# Reviewing a nanobody against a BrnT family toxin

The target is a BrnT family toxin.

Target sequence: MNDYEWDESKRLSNVAKHRIDFAAVNEFEWETAHAEESDRYGEIRYAATGYIGSRLHRVIYTIRGDRKRIISIRKASPREMREYAQA

Starting nanobody sequence: QVQLVESGGGLVQAGGSLRLSCAASGSISSIFLMGWYRQAPGKQRELVAVIASSGSTGYADSVEGRSTISSDNAKNTVYLQLSSLKPEDTAVYYCNAFKYSGYYVEDEYEYWGQGTQVTVSS

Folding the sequences together gives this model.
Amino acid sequence: MNDYEWDESKRLSNVAKHRIDFAAVNEFEWETAHAEESDRYGEIRYAATGYIGSRLHRVIYTIRGDRKRIISIRKASPREMREYAQA
Amino acid sequence: QVQLVESGGGLVQAGGSLRLSCAASGSISSIFLMGWYRQAPGKQRELVAVIASSGSTGYADSVEGRSTISSDNAKNTVYLQLSSLKPEDTAVYYCNAFKYSGYYVEDEYEYWGQGTQVTVSS
Repeated sequence: MNDYEWDESKRLSNVAKHRIDFAAVNEFEWETAHAEESDRYGEIRYAATGYIGSRLHRVIYTIRGDRKRIISIRKASPREMREYAQA
Repeated sequence: QVQLVESGGGLVQAGGSLRLSCAASGSISSIFLMGWYRQAPGKQRELVAVIASSGSTGYADSVEGRSTISSDNAKNTVYLQLSSLKPEDTAVYYCNAFKYSGYYVEDEYEYWGQGTQVTVSS
């Protein structure tokens, strides 16, 4: 499913924090991404490391029906890049 | 070029309020997002609030409910109203602006003010 949603306030905050617009997720390569889940006070969130273009990114999201609800997008950290390369 | 000038900082007692102003000048027609960041001594700069040219706003969790960002487009000025101030809010507050640049904001499309000190006494 290629449908995404997000809060507009979160999108603006993400630009302010990370210099990345959520719309970039449309170029995220899910097929080669490595995802993990976490429980945050009863909420299941997913963290995927994968490519947008030639650069690894970290996407945090939840699942709402058939859509991914985007919470944040940033460039991957050096640790996350190493973990990706080793998997 | 864009110039950003902050004002309104100062010393305030805990529980008090303060309004920060940021006046923008220069090539401002393509600014899509303005905001406020703060940096306390020994800490990383952190987002406080943002406002888009559309009027949409965003807030950091640490200040949600205690701050309001607004704009006066006729004056090209953005305001940050801080209320219920705590000593932890003590920091240099910086105004910032982004011009439109696609999926990513590149360095040449972001602009910063010089900062205004806010000090909250207990």

All structures and binding outcomes described here are computed predictions, and none comes from an experiment.

## The middle of CDR3

The first variant, Y100L in CDR3, is predicted to be advantageous. Tyr100 has no stable contact with the toxin, whereas leucine rests against target Asp21, and binder Phe98 gains contact with target Val15. The smaller side chain may fit this spot more easily. Leu100 becomes part of the baseline.

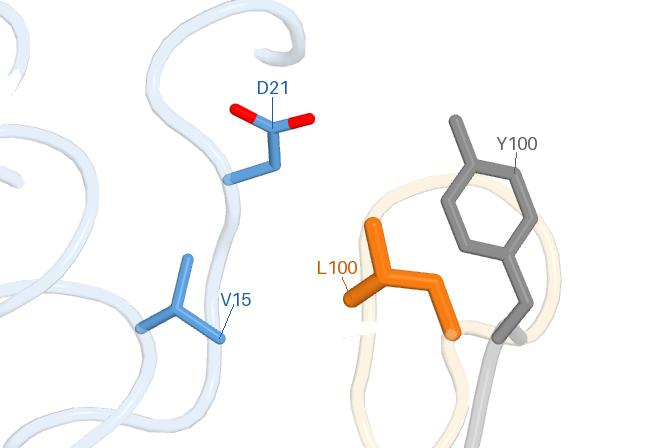
Y100L beside target Val15 and Asp21, with the old side chain in gray, the new one in orange and target residues in blue. Here and below, any dashes link polar atoms that lie close in one sampled model; the text goes by what most predictions agree on, which may be fewer bonds.

Further along the loop, Y103I is predicted to be severely damaging, and Tyr103 stays. Isoleucine keeps the main-chain hydrogen bond to target Asp21 and still lies against Ala23 and Ala24, but no longer reaches Glu27. A broad ring probably covers this helical patch of the toxin better than a short, branched side chain.

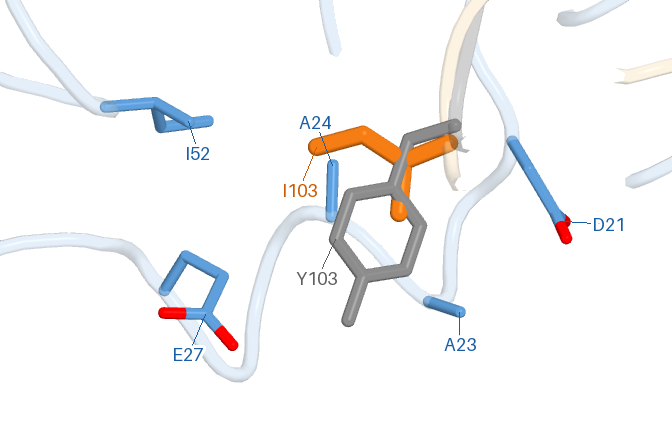
Y103I with target Asp21, Ala23, Ala24 and Glu27.

The neighboring mutation Y104V is predicted to be damaging and is dropped. Tyr104 lies against target Ile20 and Lys75 and hydrogen-bonds to target His57. Valine, lacking both the reach and the hydroxyl, only grazes target Arg19 and Ile20, while binder Phe98 loses contact with target Val15.

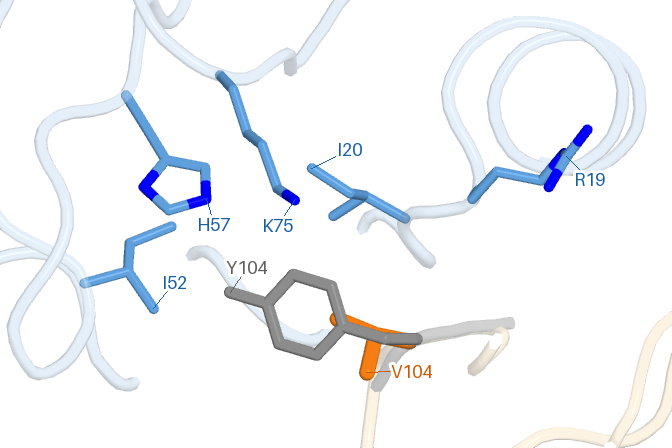
Y104V with target Arg19, Ile20, His57 and Lys75.

## The CDR2 edge

In CDR2, S56N is predicted to be tolerated, with no clear change. Serine brushes target Glu8 and Leu12, and the longer asparagine settles against Glu8. This firmer contact brings no evident benefit, so the baseline keeps Ser56.

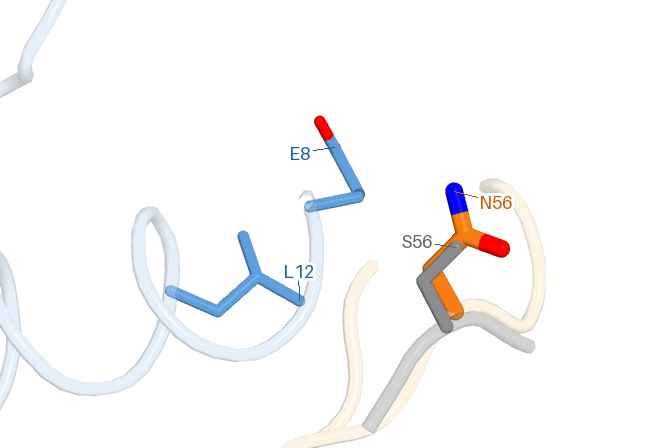
S56N near target Glu8 and Leu12.

## The C-terminal side of CDR3

Shortening an acidic side chain with E110D is predicted to be advantageous. Both residues form a salt bridge with target Arg19, but with aspartate that arginine also gains a hydrogen bond to binder Asn96 and contact with binder Phe98. The shorter acid may hold the arginine closer to these partners. Although binder Leu33 loses contact with target Val15, Asp110 joins Leu100 in the baseline.

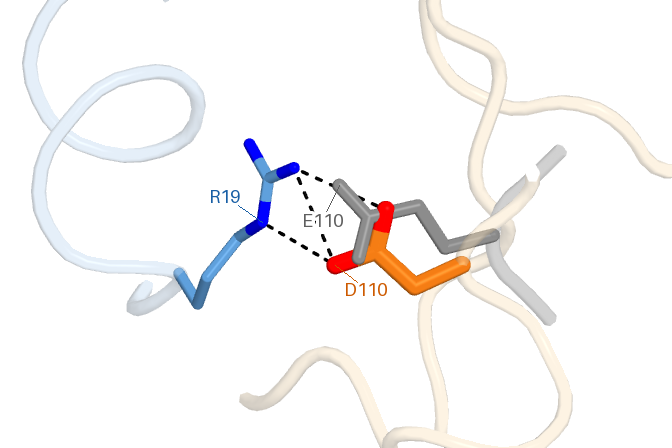
E110D beside target Arg19.

E108A is predicted to be tolerated, leaving the design level with the baseline. Neither glutamate nor alanine engages the toxin steadily, which suggests this charge contributes little. The mutation is not kept.

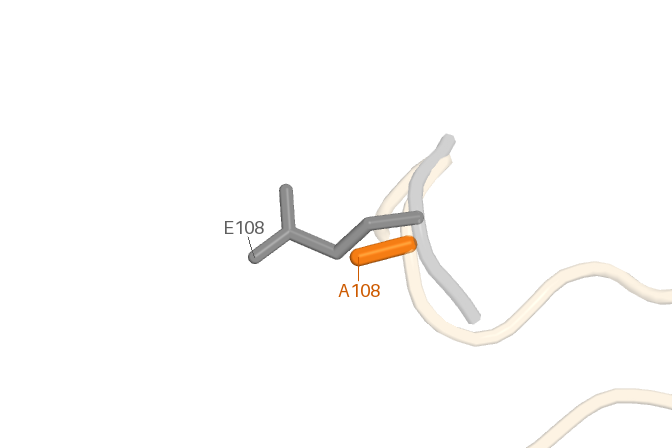
E108A, with no target residue near enough to draw.

The prediction for D107E is likewise neutral. The longer side chain preserves the charge and, like aspartate, finds no lasting partner on the target. Asp107 remains.

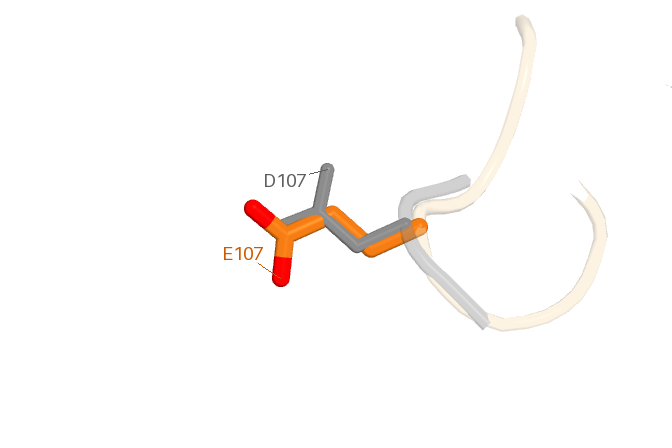
D107E, with no target residue in drawing range.

V105Y is predicted to be severely damaging and is discarded. Val105 sits against target Arg19, and their backbones share a hydrogen bond. Tyrosine touches target Arg19 and Ile20 but loses that bond. Binder Leu47 also parts from target Ser13, and binder Val50 and Phe98 from target Ala16. The bulky ring may displace the loop and shift the nanobody, at a cost that new contacts with target Leu12 and Val15 do not repay.

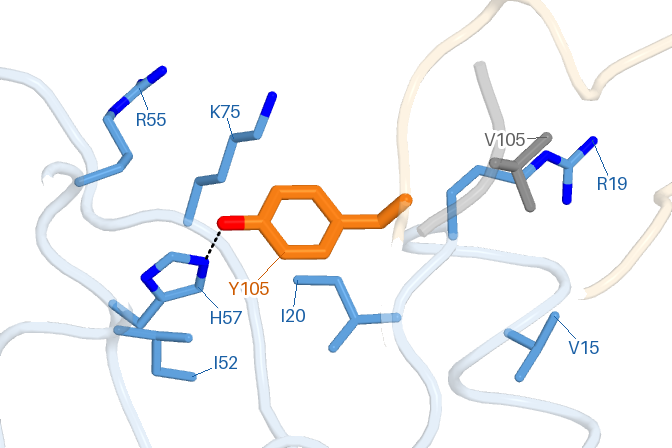
V105Y among target residues including Val15, Arg19, Ile20 and His57.

## CDR1

In CDR1, I28L is predicted to be tolerated, with essentially no effect. Neither isomer makes a persistent contact with the toxin, so moving the branch point has little to act on. The baseline retains Ile28.

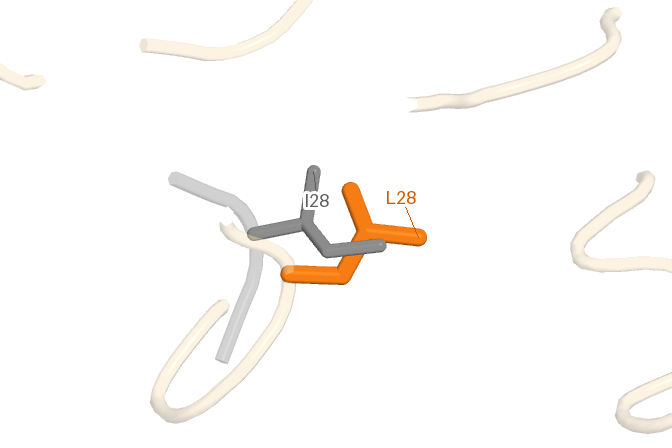
I28L, with no target residue close enough to show.

## Along the CDR3 contact surface

Adding a hydroxyl through F98Y is predicted to be severely damaging. Phe98 nestles against target Val15, Ala16 and Arg19. Tyrosine keeps the Val15 and Arg19 contacts but exchanges nonpolar contact with Ala16 for a hydrogen bond to its backbone. Binder Leu33 and Ala52 gain contacts with target Val15 and Leu12, respectively. Fitting a polar group into this snug site may cost more than the bond returns, and Phe98 stays.

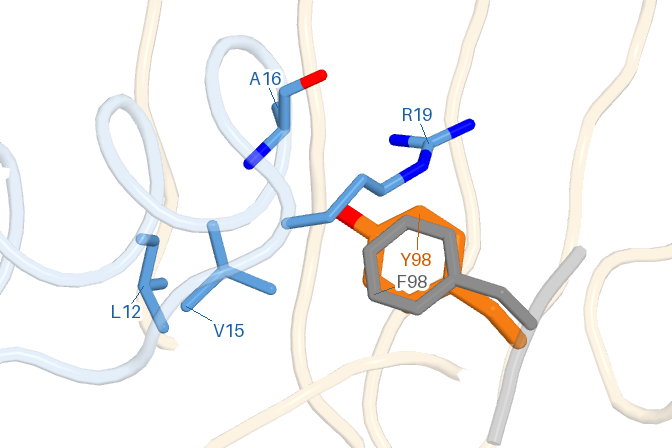
F98Y with target Leu12, Val15, Ala16 and Arg19.

L100W is predicted to be damaging, so Leu100 is retained. Tryptophan keeps the contact with target Asp21, hydrogen-bonds to it and reaches target Val15. Among other gains, binder Tyr103 forms a hydrogen bond with target Glu27. However, binder Phe32 loses its hold on target Leu12 and Val15, suggesting that the large indole crowds CDR1 away from the helix.

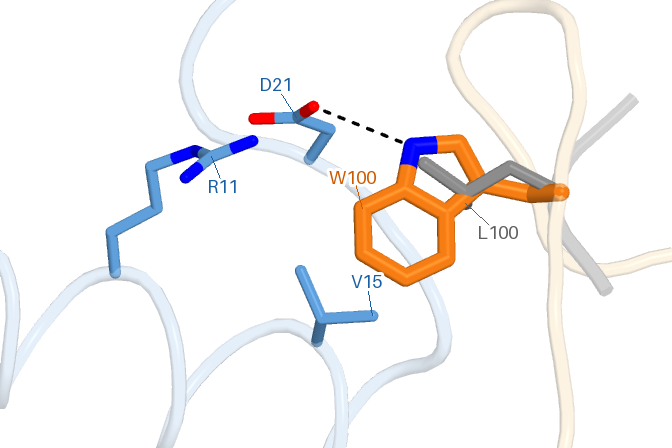
L100W with target Arg11, Val15 and Asp21.

For Y104D, the predicted effect is severely damaging, and the baseline is unchanged. Aspartate only skims target Arg19 and Ile20, giving up tyrosine's hydrogen bond to target His57 and its close fit against Ile20 and Lys75. As with valine, lost reach is a likely cause, and a charge beside the toxin's nonpolar Ile20 may add to the penalty.

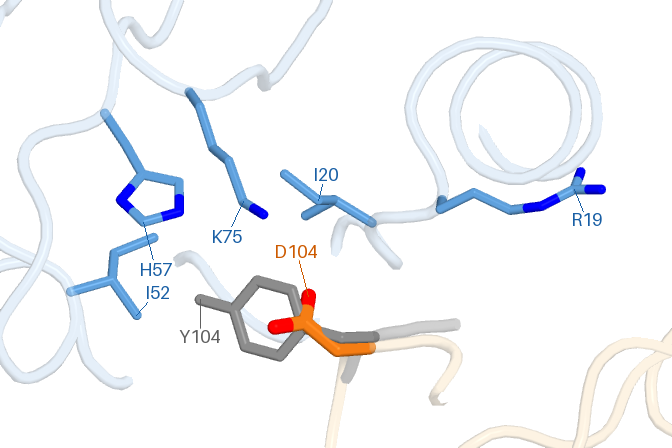
Y104D with target Arg19, Ile20, His57 and Lys75.

Y103I, repeated on the baseline that now carries Asp110, is predicted to be damaging and is again dropped. The main-chain bond to target Asp21 and the contacts with Ala23 and Ala24 survive, while the contact with target Glu27 disappears. The penalty is smaller in this background but points the same way.

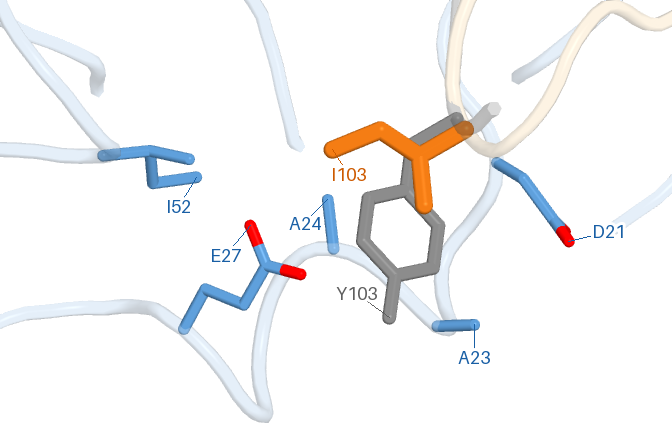
Y103I with target Asp21, Ala23, Ala24, Glu27 and Ile52.

Removing a charge with D110I is predicted to be tolerated, with little net change. Isoleucine leans on target Arg19 without a salt bridge, and binder Asp107 forms one instead, which may compensate. Elsewhere, contacts are gained with target Leu12 and Val15, while the framework gives some up, including the hydrogen bond from binder Tyr37 to target Arg19. The baseline keeps Asp110.

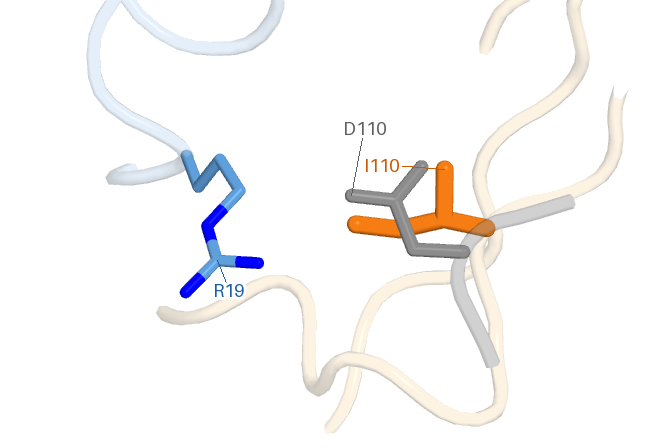
D110I beside target Arg19.

S101V is predicted to be neutral and is not adopted. Despite lying next to binder Leu100, neither the polar serine nor the nonpolar valine holds a contact with the toxin.

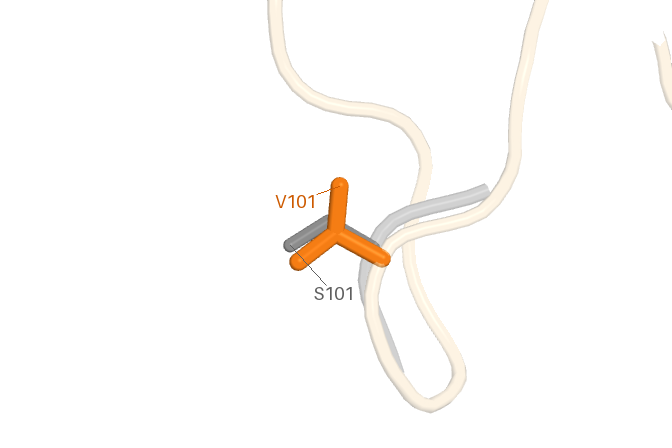
S101V, with no target residue near enough to draw.

## The CDR loops and the toxin's helical face

The CDR2 mutation T57L is predicted to be tolerated, without benefit. Threonine and leucine both make only glancing contact with target Ser9 and Leu12, so the added nonpolar surface apparently goes unused. Thr57 stays.

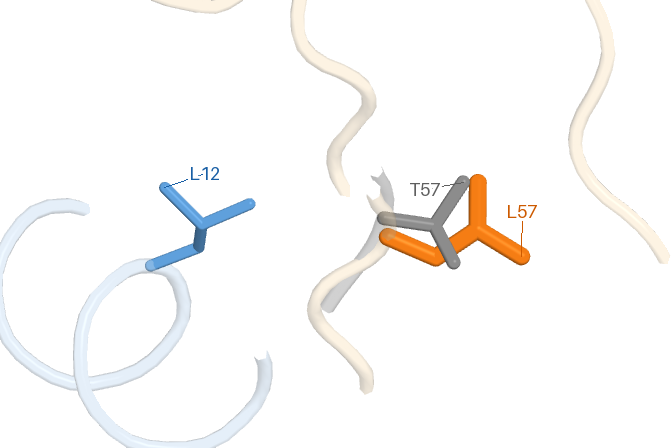
T57L near target Leu12.

In CDR3, Y103F is predicted to be tolerated, about matching the baseline, and is not carried forward. Phenylalanine preserves the main-chain bond to target Asp21 and the contacts with Ala23, Ala24 and Glu27. Taken with the isoleucine variants, this suggests that the ring matters and the hydroxyl is dispensable.

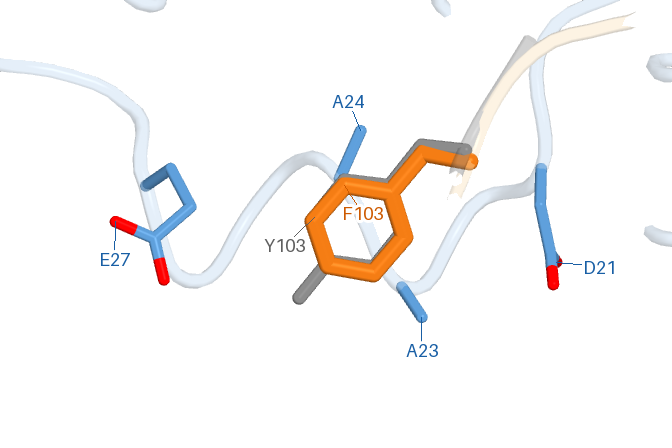
Y103F with target Asp21, Ala23, Ala24 and Glu27.

Enlarging a CDR1 side chain with L33F is predicted to be neutral. Either residue rests on target Leu12. Binder Ala52 gains contact with target Leu12 and binder Leu100 with target Val15, but binder Phe32 loses both partners and binder Phe98 loses target Arg19. These changes may cancel out, and Leu33 remains.

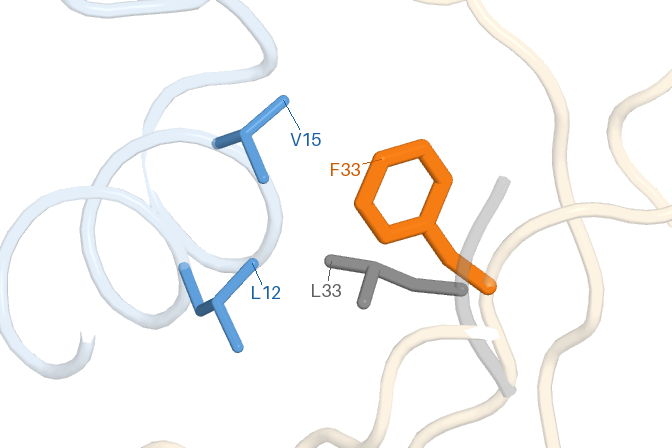
L33F with target Leu12 and Val15.

The CDR3 mutation V105E is predicted to be severely damaging and is rejected. Glutamate still touches target Arg19 but forms no salt bridge with it, and the main-chain hydrogen bond is lost. Some contacts appear elsewhere, yet binder Phe32 separates from target Leu12 and Val15, and binder Leu33 from Leu12. Since tyrosine loses the same bond, compact, beta-branched valine probably helps keep this backbone aligned.

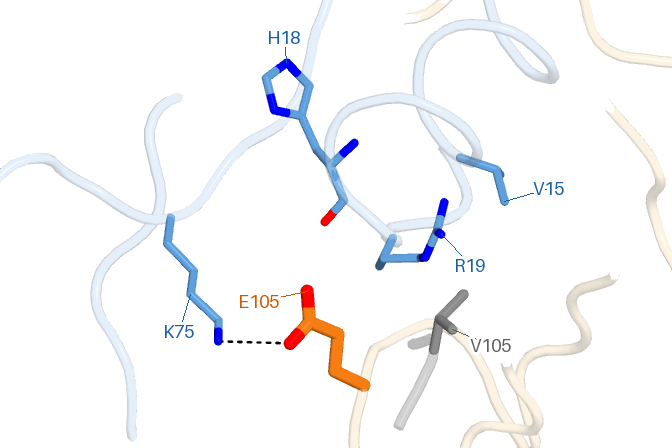
V105E with target Val15, His18, Arg19 and Lys75.

## The whole interface

The best design carries Y100L and E110D. It is predicted to be a large improvement on the starting nanobody, and its interface is modelled with confidence.

Final sequence: QVQLVESGGGLVQAGGSLRLSCAASGSISSIFLMGWYRQAPGKQRELVAVIASSGSTGYADSVEGRSTISSDNAKNTVYLQLSSLKPEDTAVYYCNAFKLSGYYVEDEYDYWGQGTQVTVSS

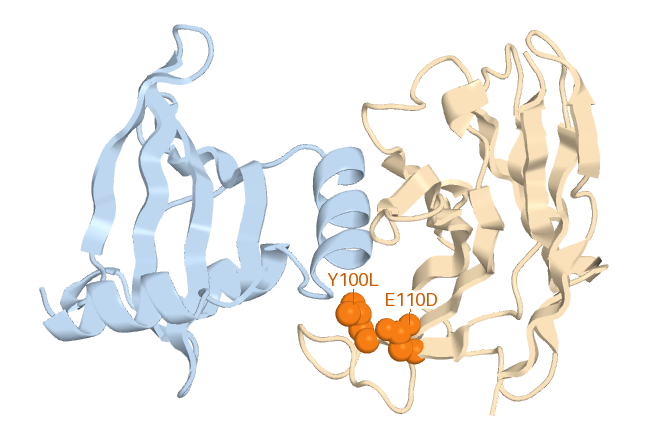
The final complex, with the target in pale blue, the binder in pale orange and the side chains changed by Y100L and E110D as orange spheres.

The predictions favor a CDR3 whose backbone pairs with the toxin's loop, binder Tyr103 with target Asp21 and binder Val105 with target Arg19. The preferred side chains are an aromatic ring at 103, tyrosine at 104 to reach target His57, compact valine at 105, phenylalanine at 98 and medium-sized leucine at 100. Target Arg19 appears to want an acidic partner, with aspartate favored over glutamate at binder position 110, although Asp107 may stand in.

Binder Phe32, Leu33, Tyr37, Leu47 and Val50 cover the target helix from Leu12 to Lys17 with a largely nonpolar surface. Of these, only position 33 is varied, and it accepts phenylalanine. The mutations at binder positions 28, 56, 57, 101, 107 and 108 make little predicted difference.

The predictions disfavor short side chains at 103 and 104, a hydroxyl on the ring at 98, tryptophan at 100, and bulky or acidic replacements at 105. In these models, an added hydrogen bond or contact is no assurance of improvement when it disturbs existing packing or backbone pairing.